# Tuning a minibinder against a PilT domain protein

The starting design is a 94-residue helical minibinder, and its target is a PilT protein domain protein from Saprospirales.

Target sequence: MKIFLDSGVLIEYEKQTKTELLQKLVQSNHQILINPIVASEYLYQLLGILDGRSPMSICESGKINEVLSLHDTKTFLTGFQFLAIPEDALPLSVDFMKKHNLLPNDALILASCKLQEVKVLASYDSDFYHSCAAEGIQLITKVSDLG

Starting binder: DEDDEEIIEEVAELLEEIARQFRRNPEEVNEIVEELGLPGEQELILYAMLRGRNGRLFSREELRRILRRNPKLFRDPRFRRAVRELLERLRRRQ

Folding the sequences together gives this model.
Amino acid sequence: MKIFLDSGVLIEYEKQTKTELLQKLVQSNHQILINPIVASEYLYQLLGILDGRSPMSICESGKINEVLSLHDTKTFLTGFQFLAIPEDALPLSVDFMKKHNLLPNDALILASCKLQEVKVLASYDSDFYHSCAAEGIQLITKVSDLG
Amino acid sequence: DEDDEEIIEEVAELLEEIARQFRRNPEEVNEIVEELGLPGEQELILYAMLRGRNGRLFSREELRRILRRNPKLFRDPRFRRAVRELLERLRRRQ
Repeated sequence: MKIFLDSGVLIEYEKQTKTELLQKLVQSNHQILINPIVASEYLYQLLGILDGRSPMSICESGKINEVLSLHDTKTFLTGFQFLAIPEDALPLSVDFMKKHNLLPNDALILASCKLQEVKVLASYDSDFYHSCAAEGIQLITKVSDLG
Repeated sequence: DEDDEEIIEEVAELLEEIARQFRRNPEEVNEIVEELGLPGEQELILYAMLRGRNGRLFSREELRRILRRNPKLFRDPRFRRAVRELLERLRRRQ
């Protein structure tokens, strides 16, 4: 089964605040999918998690290499299947922003799931509660949702 | 160096077989991994190596490259013992 992973699931794992959902997902036979939106959000937040300063401050000090050397980010992300964003996701994401009152990244994630026929999204974001249901996408927010 | 490469080759060979078992029966692998008590960061990297990429298992050479990037992992005798024990237990269940 294909499960799209929102960046919040990765980020909360890295913070060690919510770990069980990602742990169960990586232990499964499911295809766990991310895309450039999720990867970008995760990498941005990871810098702050690893160092404590804002990502802007880390960049301005020339320290990104040093900070990322604390984490094997490449191997971690390799465990997920990386999908390109389809061209049609742009206009559909604007439609979803209007239809579901979503901010752009959430709208792009929902549009990508729809266009790429990924029927399951793992996320802690309550903005997906109604929007996923309206678009026929199952939202998984906790381990018990996996069955 | 040469000692590292011997360790990497051994561990990659074991991981390649464990990954095939994981694909067939992830619950069996998961039960054993839970009992082995690996540190969380080692466990997550282990599962990344077992899952492969894009629905395909990693080749032995790909596993070697991942291990070369992780010297603290393959040099840790606890990790090496865990990988050996994992495969040993999987073989006994077959």

The binder's third helix lies across two target helices, one carrying V26 and Q27, the other T75 and F76. Its first two helices meet the target around Q27 and N29, while its fourth helix and the following loop reach D72 and T75.

All structures and effects on binding here are computed, and none has been tested experimentally. Each variant is compared with the template, the best design up to that point.

## L44F and A48F

Binder L44 rests against target Y13, V26 and F76, while A48 grazes target T75 and G79. Is modeled binding diminished when both become phenylalanine?

Prediction: No, it is about the same, so the template stays. The binder shifts, F44 adds target L22 and F80, and F48 lies against G79, F80 and Q81. Binder F22 and R51 lose contacts, which may offset those gains.

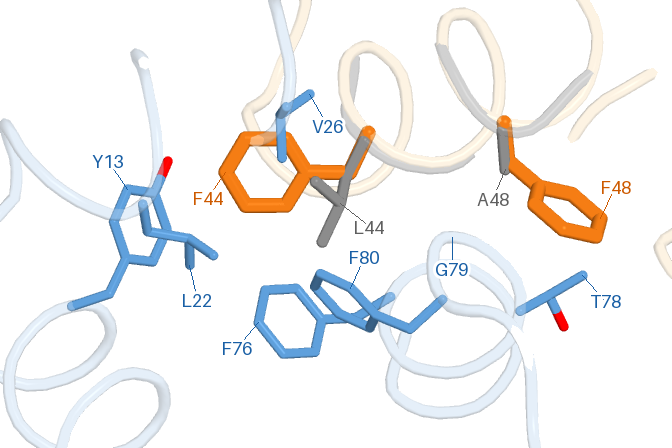
L44F and A48F near target Y13, V26, F76 and F80, with the old binder laid onto the new pose (old side chains gray, new ones orange, target residues blue). Throughout, dashed lines are the polar contacts of just the one model drawn; the description keeps to bonds found in a majority of the models.

## R23F and A48S

Binder R23 hydrogen bonds through its backbone to target N29, and A48 brushes target T75 and G79. Do R23F and A48S compromise modeled binding?

Prediction: Yes, it is compromised, and both are dropped. The variant has no reliable placement on the target, so contacts cannot show which mutation is responsible.

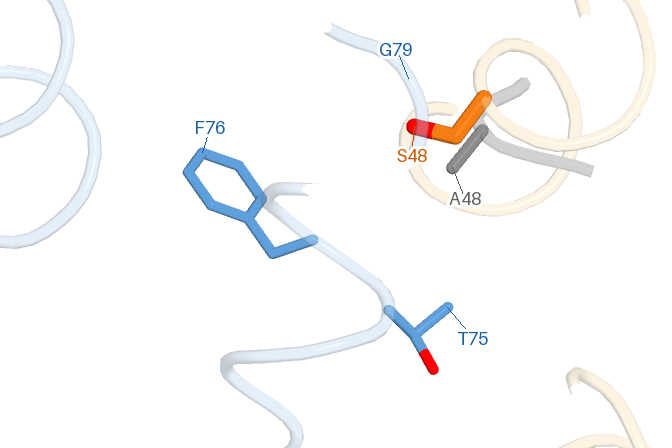
A48S beside target T75, F76 and G79.

## R51Q and R69Y

Binder R51 hydrogen bonds to the backbone of target V26, S28 and H30, and R69 to target T75. Does the R51Q/R69Y variant retain less predicted affinity than the template?

Prediction: Yes, much less, and it is set aside. Its pose is uncertain. Glutamine probably cannot match arginine's reach toward several backbone carbonyls, though R69Y may contribute too.

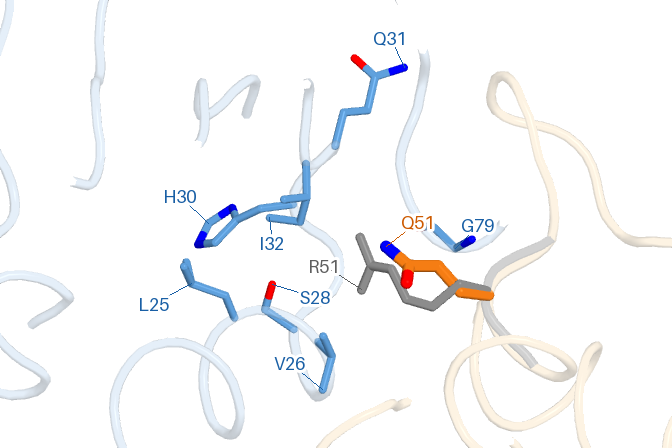
R51Q near target V26, S28 and H30, with the variant laid onto the earlier design's pose.

## R23L and N70D

Binder R23 makes its backbone bond to target N29, and N70 hydrogen bonds to target D72. Is modeled binding diminished with R23L and N70D?

Prediction: Yes, it is diminished, and neither is kept. No trustworthy pose emerges. An aspartate beside target D72 could be repelled, but its effect cannot be separated from that of R23L.

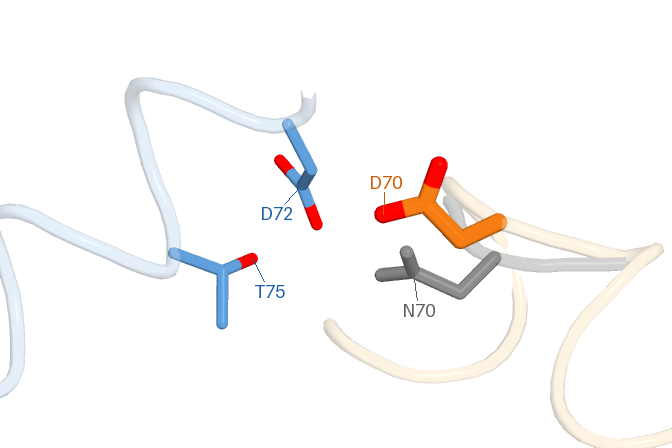
N70D near target D72 and T75, with the variant laid onto the earlier design's pose.

## A48T and R69Q

Binder A48 sits at the fringe of target T75 and G79, and R69 hydrogen bonds to that same T75. Do A48T and R69Q compromise modeled binding?

Prediction: No, it is essentially intact, and the template stands. T48 settles against target T78 and G79, while Q69 only skims T75. The R69 hydrogen bond appears dispensable, at least alongside T48.

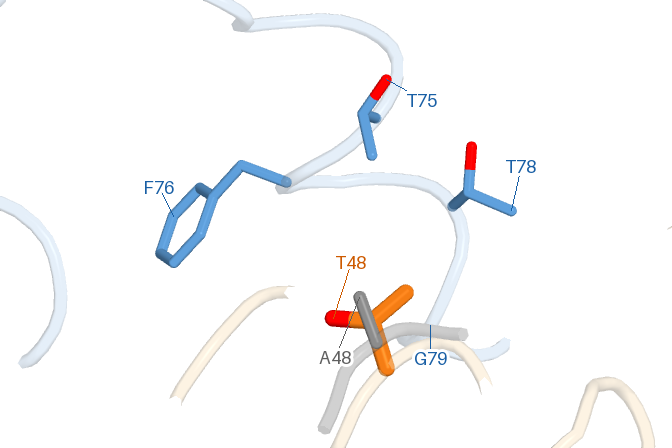
A48T beside target T75, T78 and G79.

## Y47K and R51Y

Binder Y47 lies against target V26 and Q27, and R51 grips the nearby target backbone. Does the Y47K/R51Y variant retain less predicted affinity?

Prediction: Yes, far less, and it is discarded. It cannot be placed with confidence. Losing both an aromatic face and arginine's hydrogen bond donors plausibly undoes this patch, though the share of each is unknown.

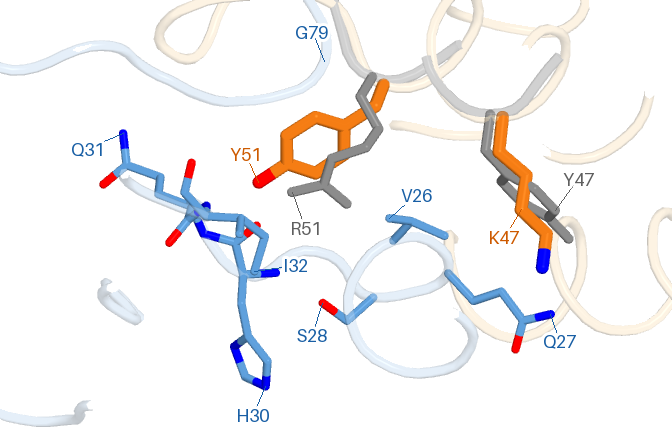
Y47K and R51Y near target V26, Q27, S28 and H30, with the variant laid onto the earlier design's pose.

## Y47F

Binder Y47 covers target V26 and Q27, and phenylalanine removes only its hydroxyl. Is modeled binding diminished in the Y47F variant?

Prediction: Yes, it is diminished, so tyrosine stays. The pose becomes uncertain. The hydroxyl seems to matter, although the template shows no hydrogen bond from it that would explain why.

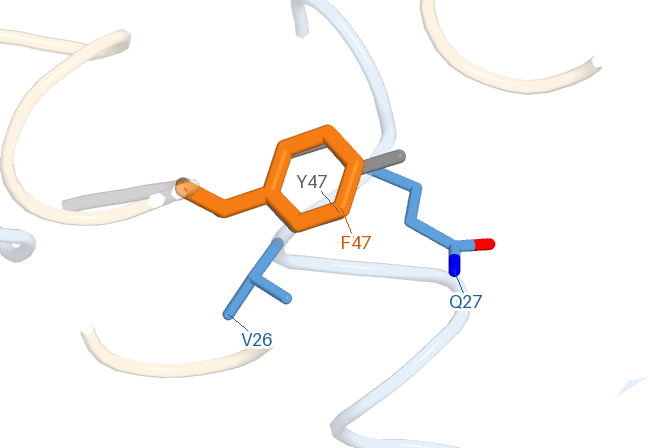
Y47F beside target V26 and Q27.

## N30M and A48S

Binder N30 touches target Q27 and hydrogen bonds to its backbone, while A48 lightly meets target T75 and G79. Do N30M and A48S compromise modeled binding?

Prediction: Yes, severely, and neither carries forward. There is no dependable pose. Methionine cannot replace asparagine's side-chain hydrogen bond, a plausible cause, but A48S has now appeared in two weaker variants and may share the blame.

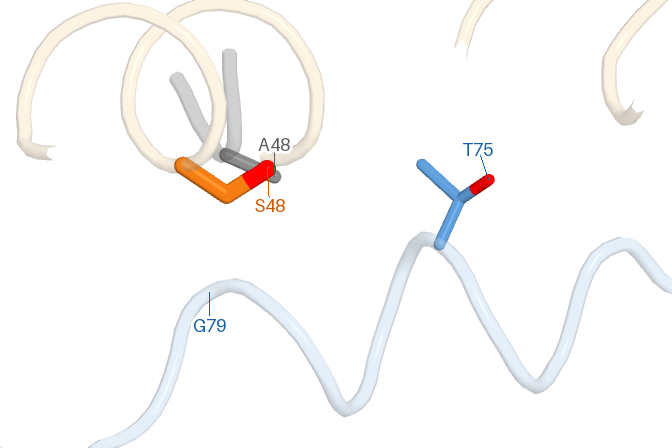
A48S near target T75 and G79.

## I45S

Binder I45 leans on target T75. Does the I45S variant retain less predicted affinity?

Prediction: No, it retains about the same, and the template is unchanged. Serine still touches target T75, so isoleucine's bulk seems unnecessary. Binder E41 and N54 gain hydrogen bonds while R51 loses some, perhaps an even trade.

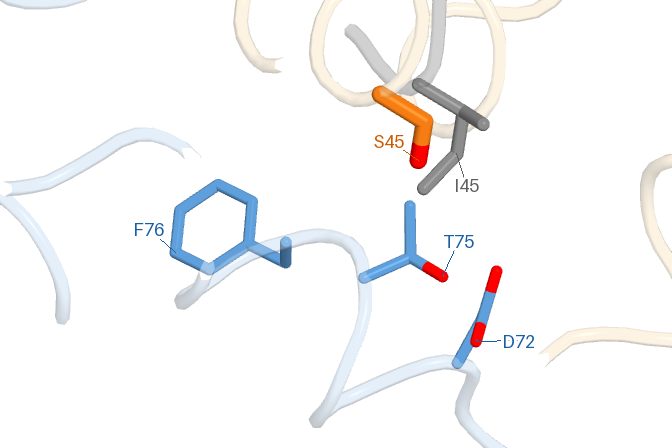
I45S beside target D72, T75 and F76.

## R53G

Binder R53, in a loop, rests on target T78. Is modeled binding diminished in the R53G variant?

Prediction: No, it is roughly undiminished, and the template stays. Glycine makes no lasting contact with the target, suggesting that the arginine contributes little here.

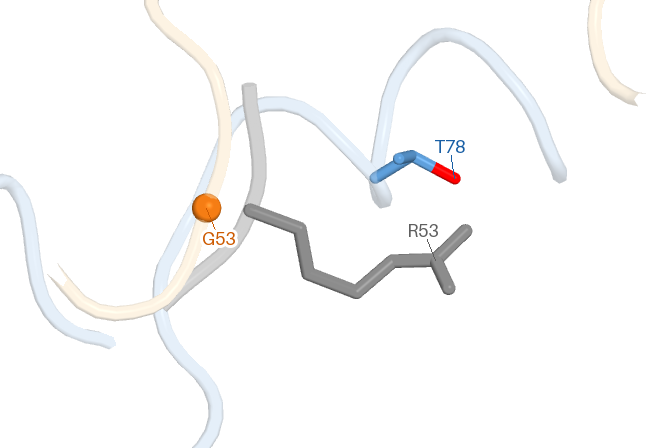
R53G near target T78.

## F22W and I45A

Binder F22 sits against target Q27, and I45 against target T75. Do F22W and I45A compromise modeled binding?

Prediction: They don't; they strengthen it, and this variant becomes the template. The pose shifts, putting W22 on target S28 and N29 and A45 on target T78, while binder E34 gains a hydrogen bond to Q27. A broader ring and a smaller side chain may together let the binder seat better, but neither can be credited alone.

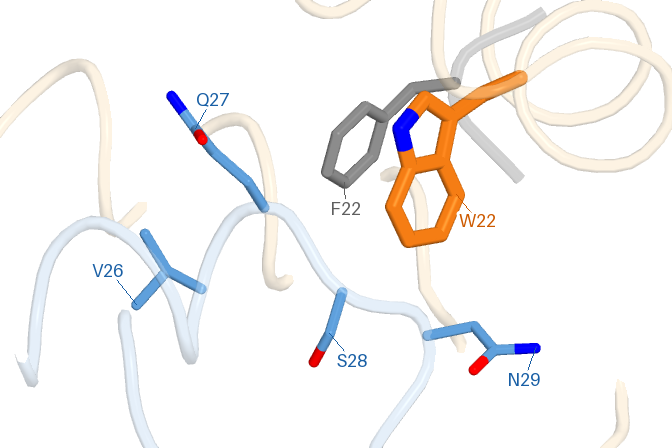
F22W beside target Q27, S28 and N29.

## N70L

In the new template, binder N70 hydrogen bonds to target T78. Does the N70L variant retain less predicted affinity?

Prediction: No, it holds more, and N70L joins the template. Leucine nestles against target K74 and T78. Lysine's hydrocarbon stem and threonine's methyl group offer nonpolar surface, and covering it is probably worth more than an exposed hydrogen bond.

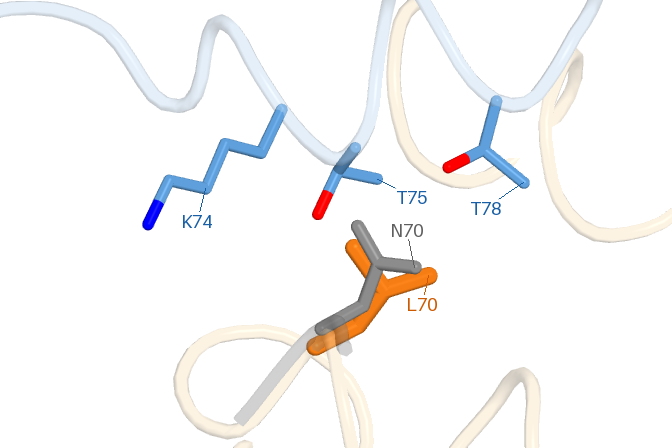
N70L beside target K74, T75 and T78.

## A48G

Binder A48 now presses on target G79. Is modeled binding diminished in the A48G variant?

Prediction: No, it is enhanced, and A48G is kept. G48 only grazes target T78 and G79, but binder R51 gains a hydrogen bond to the G79 backbone, and N54 switches from target Q31 to Q81. Removing the methyl may let these neighbors settle. Larger residues were tolerated in earlier paired variants, so the benefit may depend on this pose.

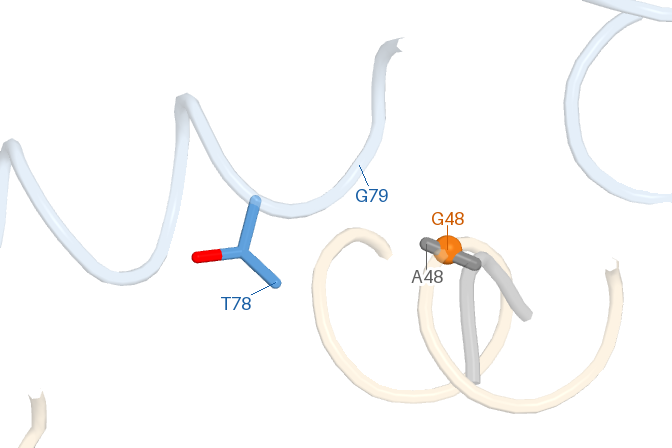
A48G beside target T78 and G79.

## Y47H

Binder Y47 still lies over target V26 and Q27. Does Y47H compromise modeled binding?

Prediction: Yes, badly, so tyrosine remains. Histidine touches the same residues, and binder N54 loses its backbone bond to target Q81. These contacts hardly explain so large a drop. Together with Y47F, the result suggests that both tyrosine's ring and its hydroxyl count.

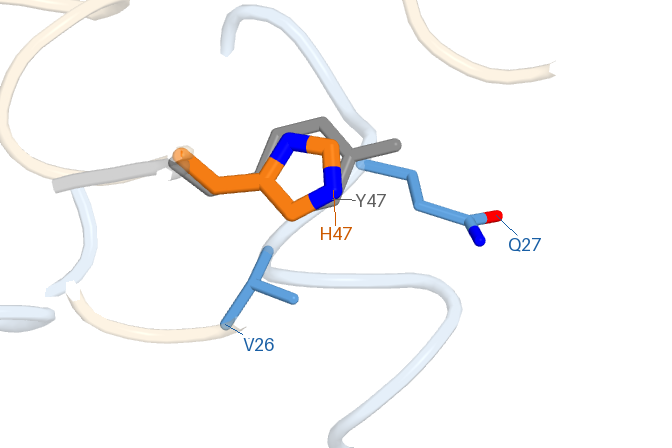
Y47H beside target V26 and Q27.

## N30E

Binder N30 still hydrogen bonds to the backbone of target Q27. Does the N30E variant retain less predicted affinity?

Prediction: Yes, far less, and it is rejected. E30 scarcely reaches target Q27, and binder E34 loses its own bond to that residue. Like methionine, charged glutamate cannot donate a side-chain hydrogen bond to a backbone carbonyl, which likely explains the preference for asparagine.

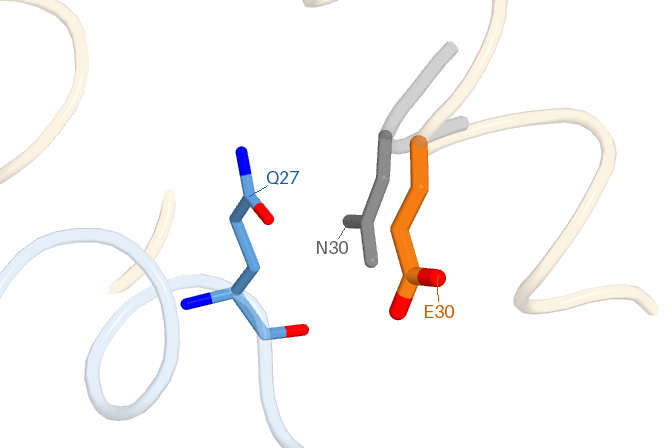
N30E beside target Q27.

## A45F and N54D

Binder A45 contacts target T75 and T78, and N54 hydrogen bonds to target Q81 through both backbone and side chain. Is modeled binding diminished with A45F and N54D?

Prediction: No, it is enhanced, and both enter the template. F45 lies on the same threonines, and D54 keeps a side-chain bond to Q81. Binder Y47 gains a hydrogen bond to target Q27, and L70 reaches T75. Fuller coverage of the threonines could help, but the two mutations are not tested separately.

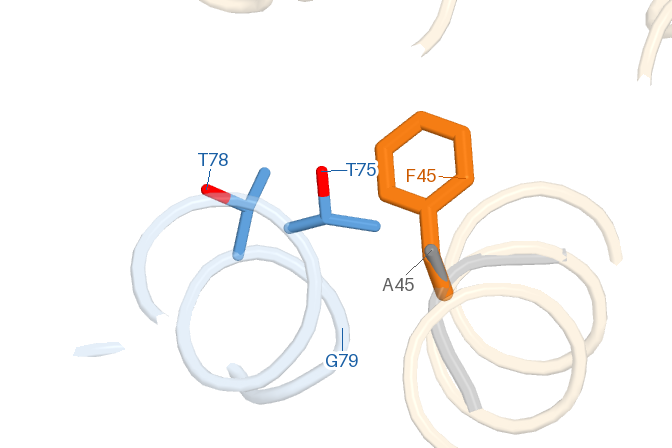
A45F beside target T75, T78 and G79.

## L70F

Binder L70 fits against target K74, T75 and T78. Does L70F compromise modeled binding?

Prediction: Yes, greatly, so leucine stays. F70 touches the same residues, but binder Y47 loses its hydrogen bond to target Q27 and R53 its contact with Q81. The larger, rigid ring may nudge the rest of the interface out of position.

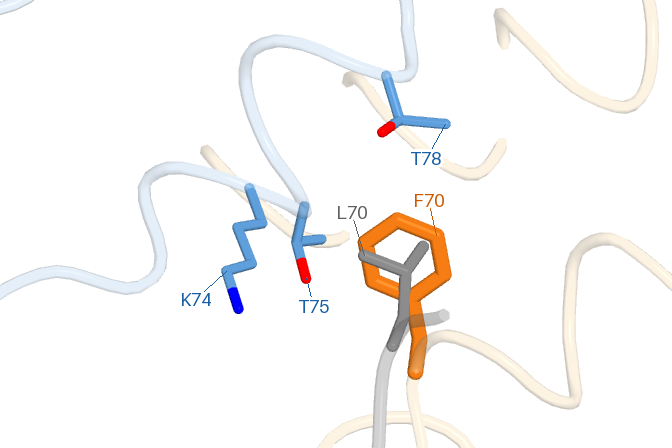
L70F beside target K74, T75 and T78.

## The resulting design

The best design overall carries F22W, I45F (by way of alanine), A48G, N54D and N70L. It is predicted to bind far better than the start, with a confidently modeled interface.

Final binder: DEDDEEIIEEVAELLEEIARQWRRNPEEVNEIVEELGLPGEQELFLYGMLRGRDGRLFSREELRRILRRLPKLFRDPRFRRAVRELLERLRRRQ

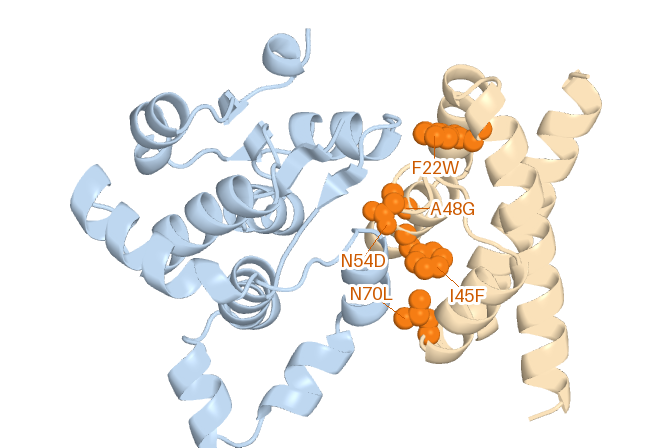
The final complex, with the target pale blue, the binder pale orange and side chains that differ from the start as orange spheres.

## What this target wants

Around target V26 and Q27, the predictions favor precise polar chemistry: asparagine at binder position 30 to bond with the backbone, and tyrosine at 47 to supply a ring and a hydroxyl. Arginine at 51, which bonds to the backbone of target V26 and G79, also looks worth keeping, though it was only replaced in pairs.

Elsewhere they favor well-sized nonpolar side chains. Binder L44 sits among target Y13, L22, V26 and F76, and L70 covers target K74, T75 and T78. Glycine is favored at binder position 48 in the later pose. Binder W22, F45 and D54 belong to improved variants without individual proof, and position 45 accepts a range of sizes. The original contacts of binder R53 and R69 appear expendable.

The predictions argue against glutamate at binder position 30, phenylalanine or histidine at 47, and phenylalanine at 70. More tentatively, they discourage replacing binder R23 or R51, or introducing methionine at 30, serine at 48 or aspartate at 70.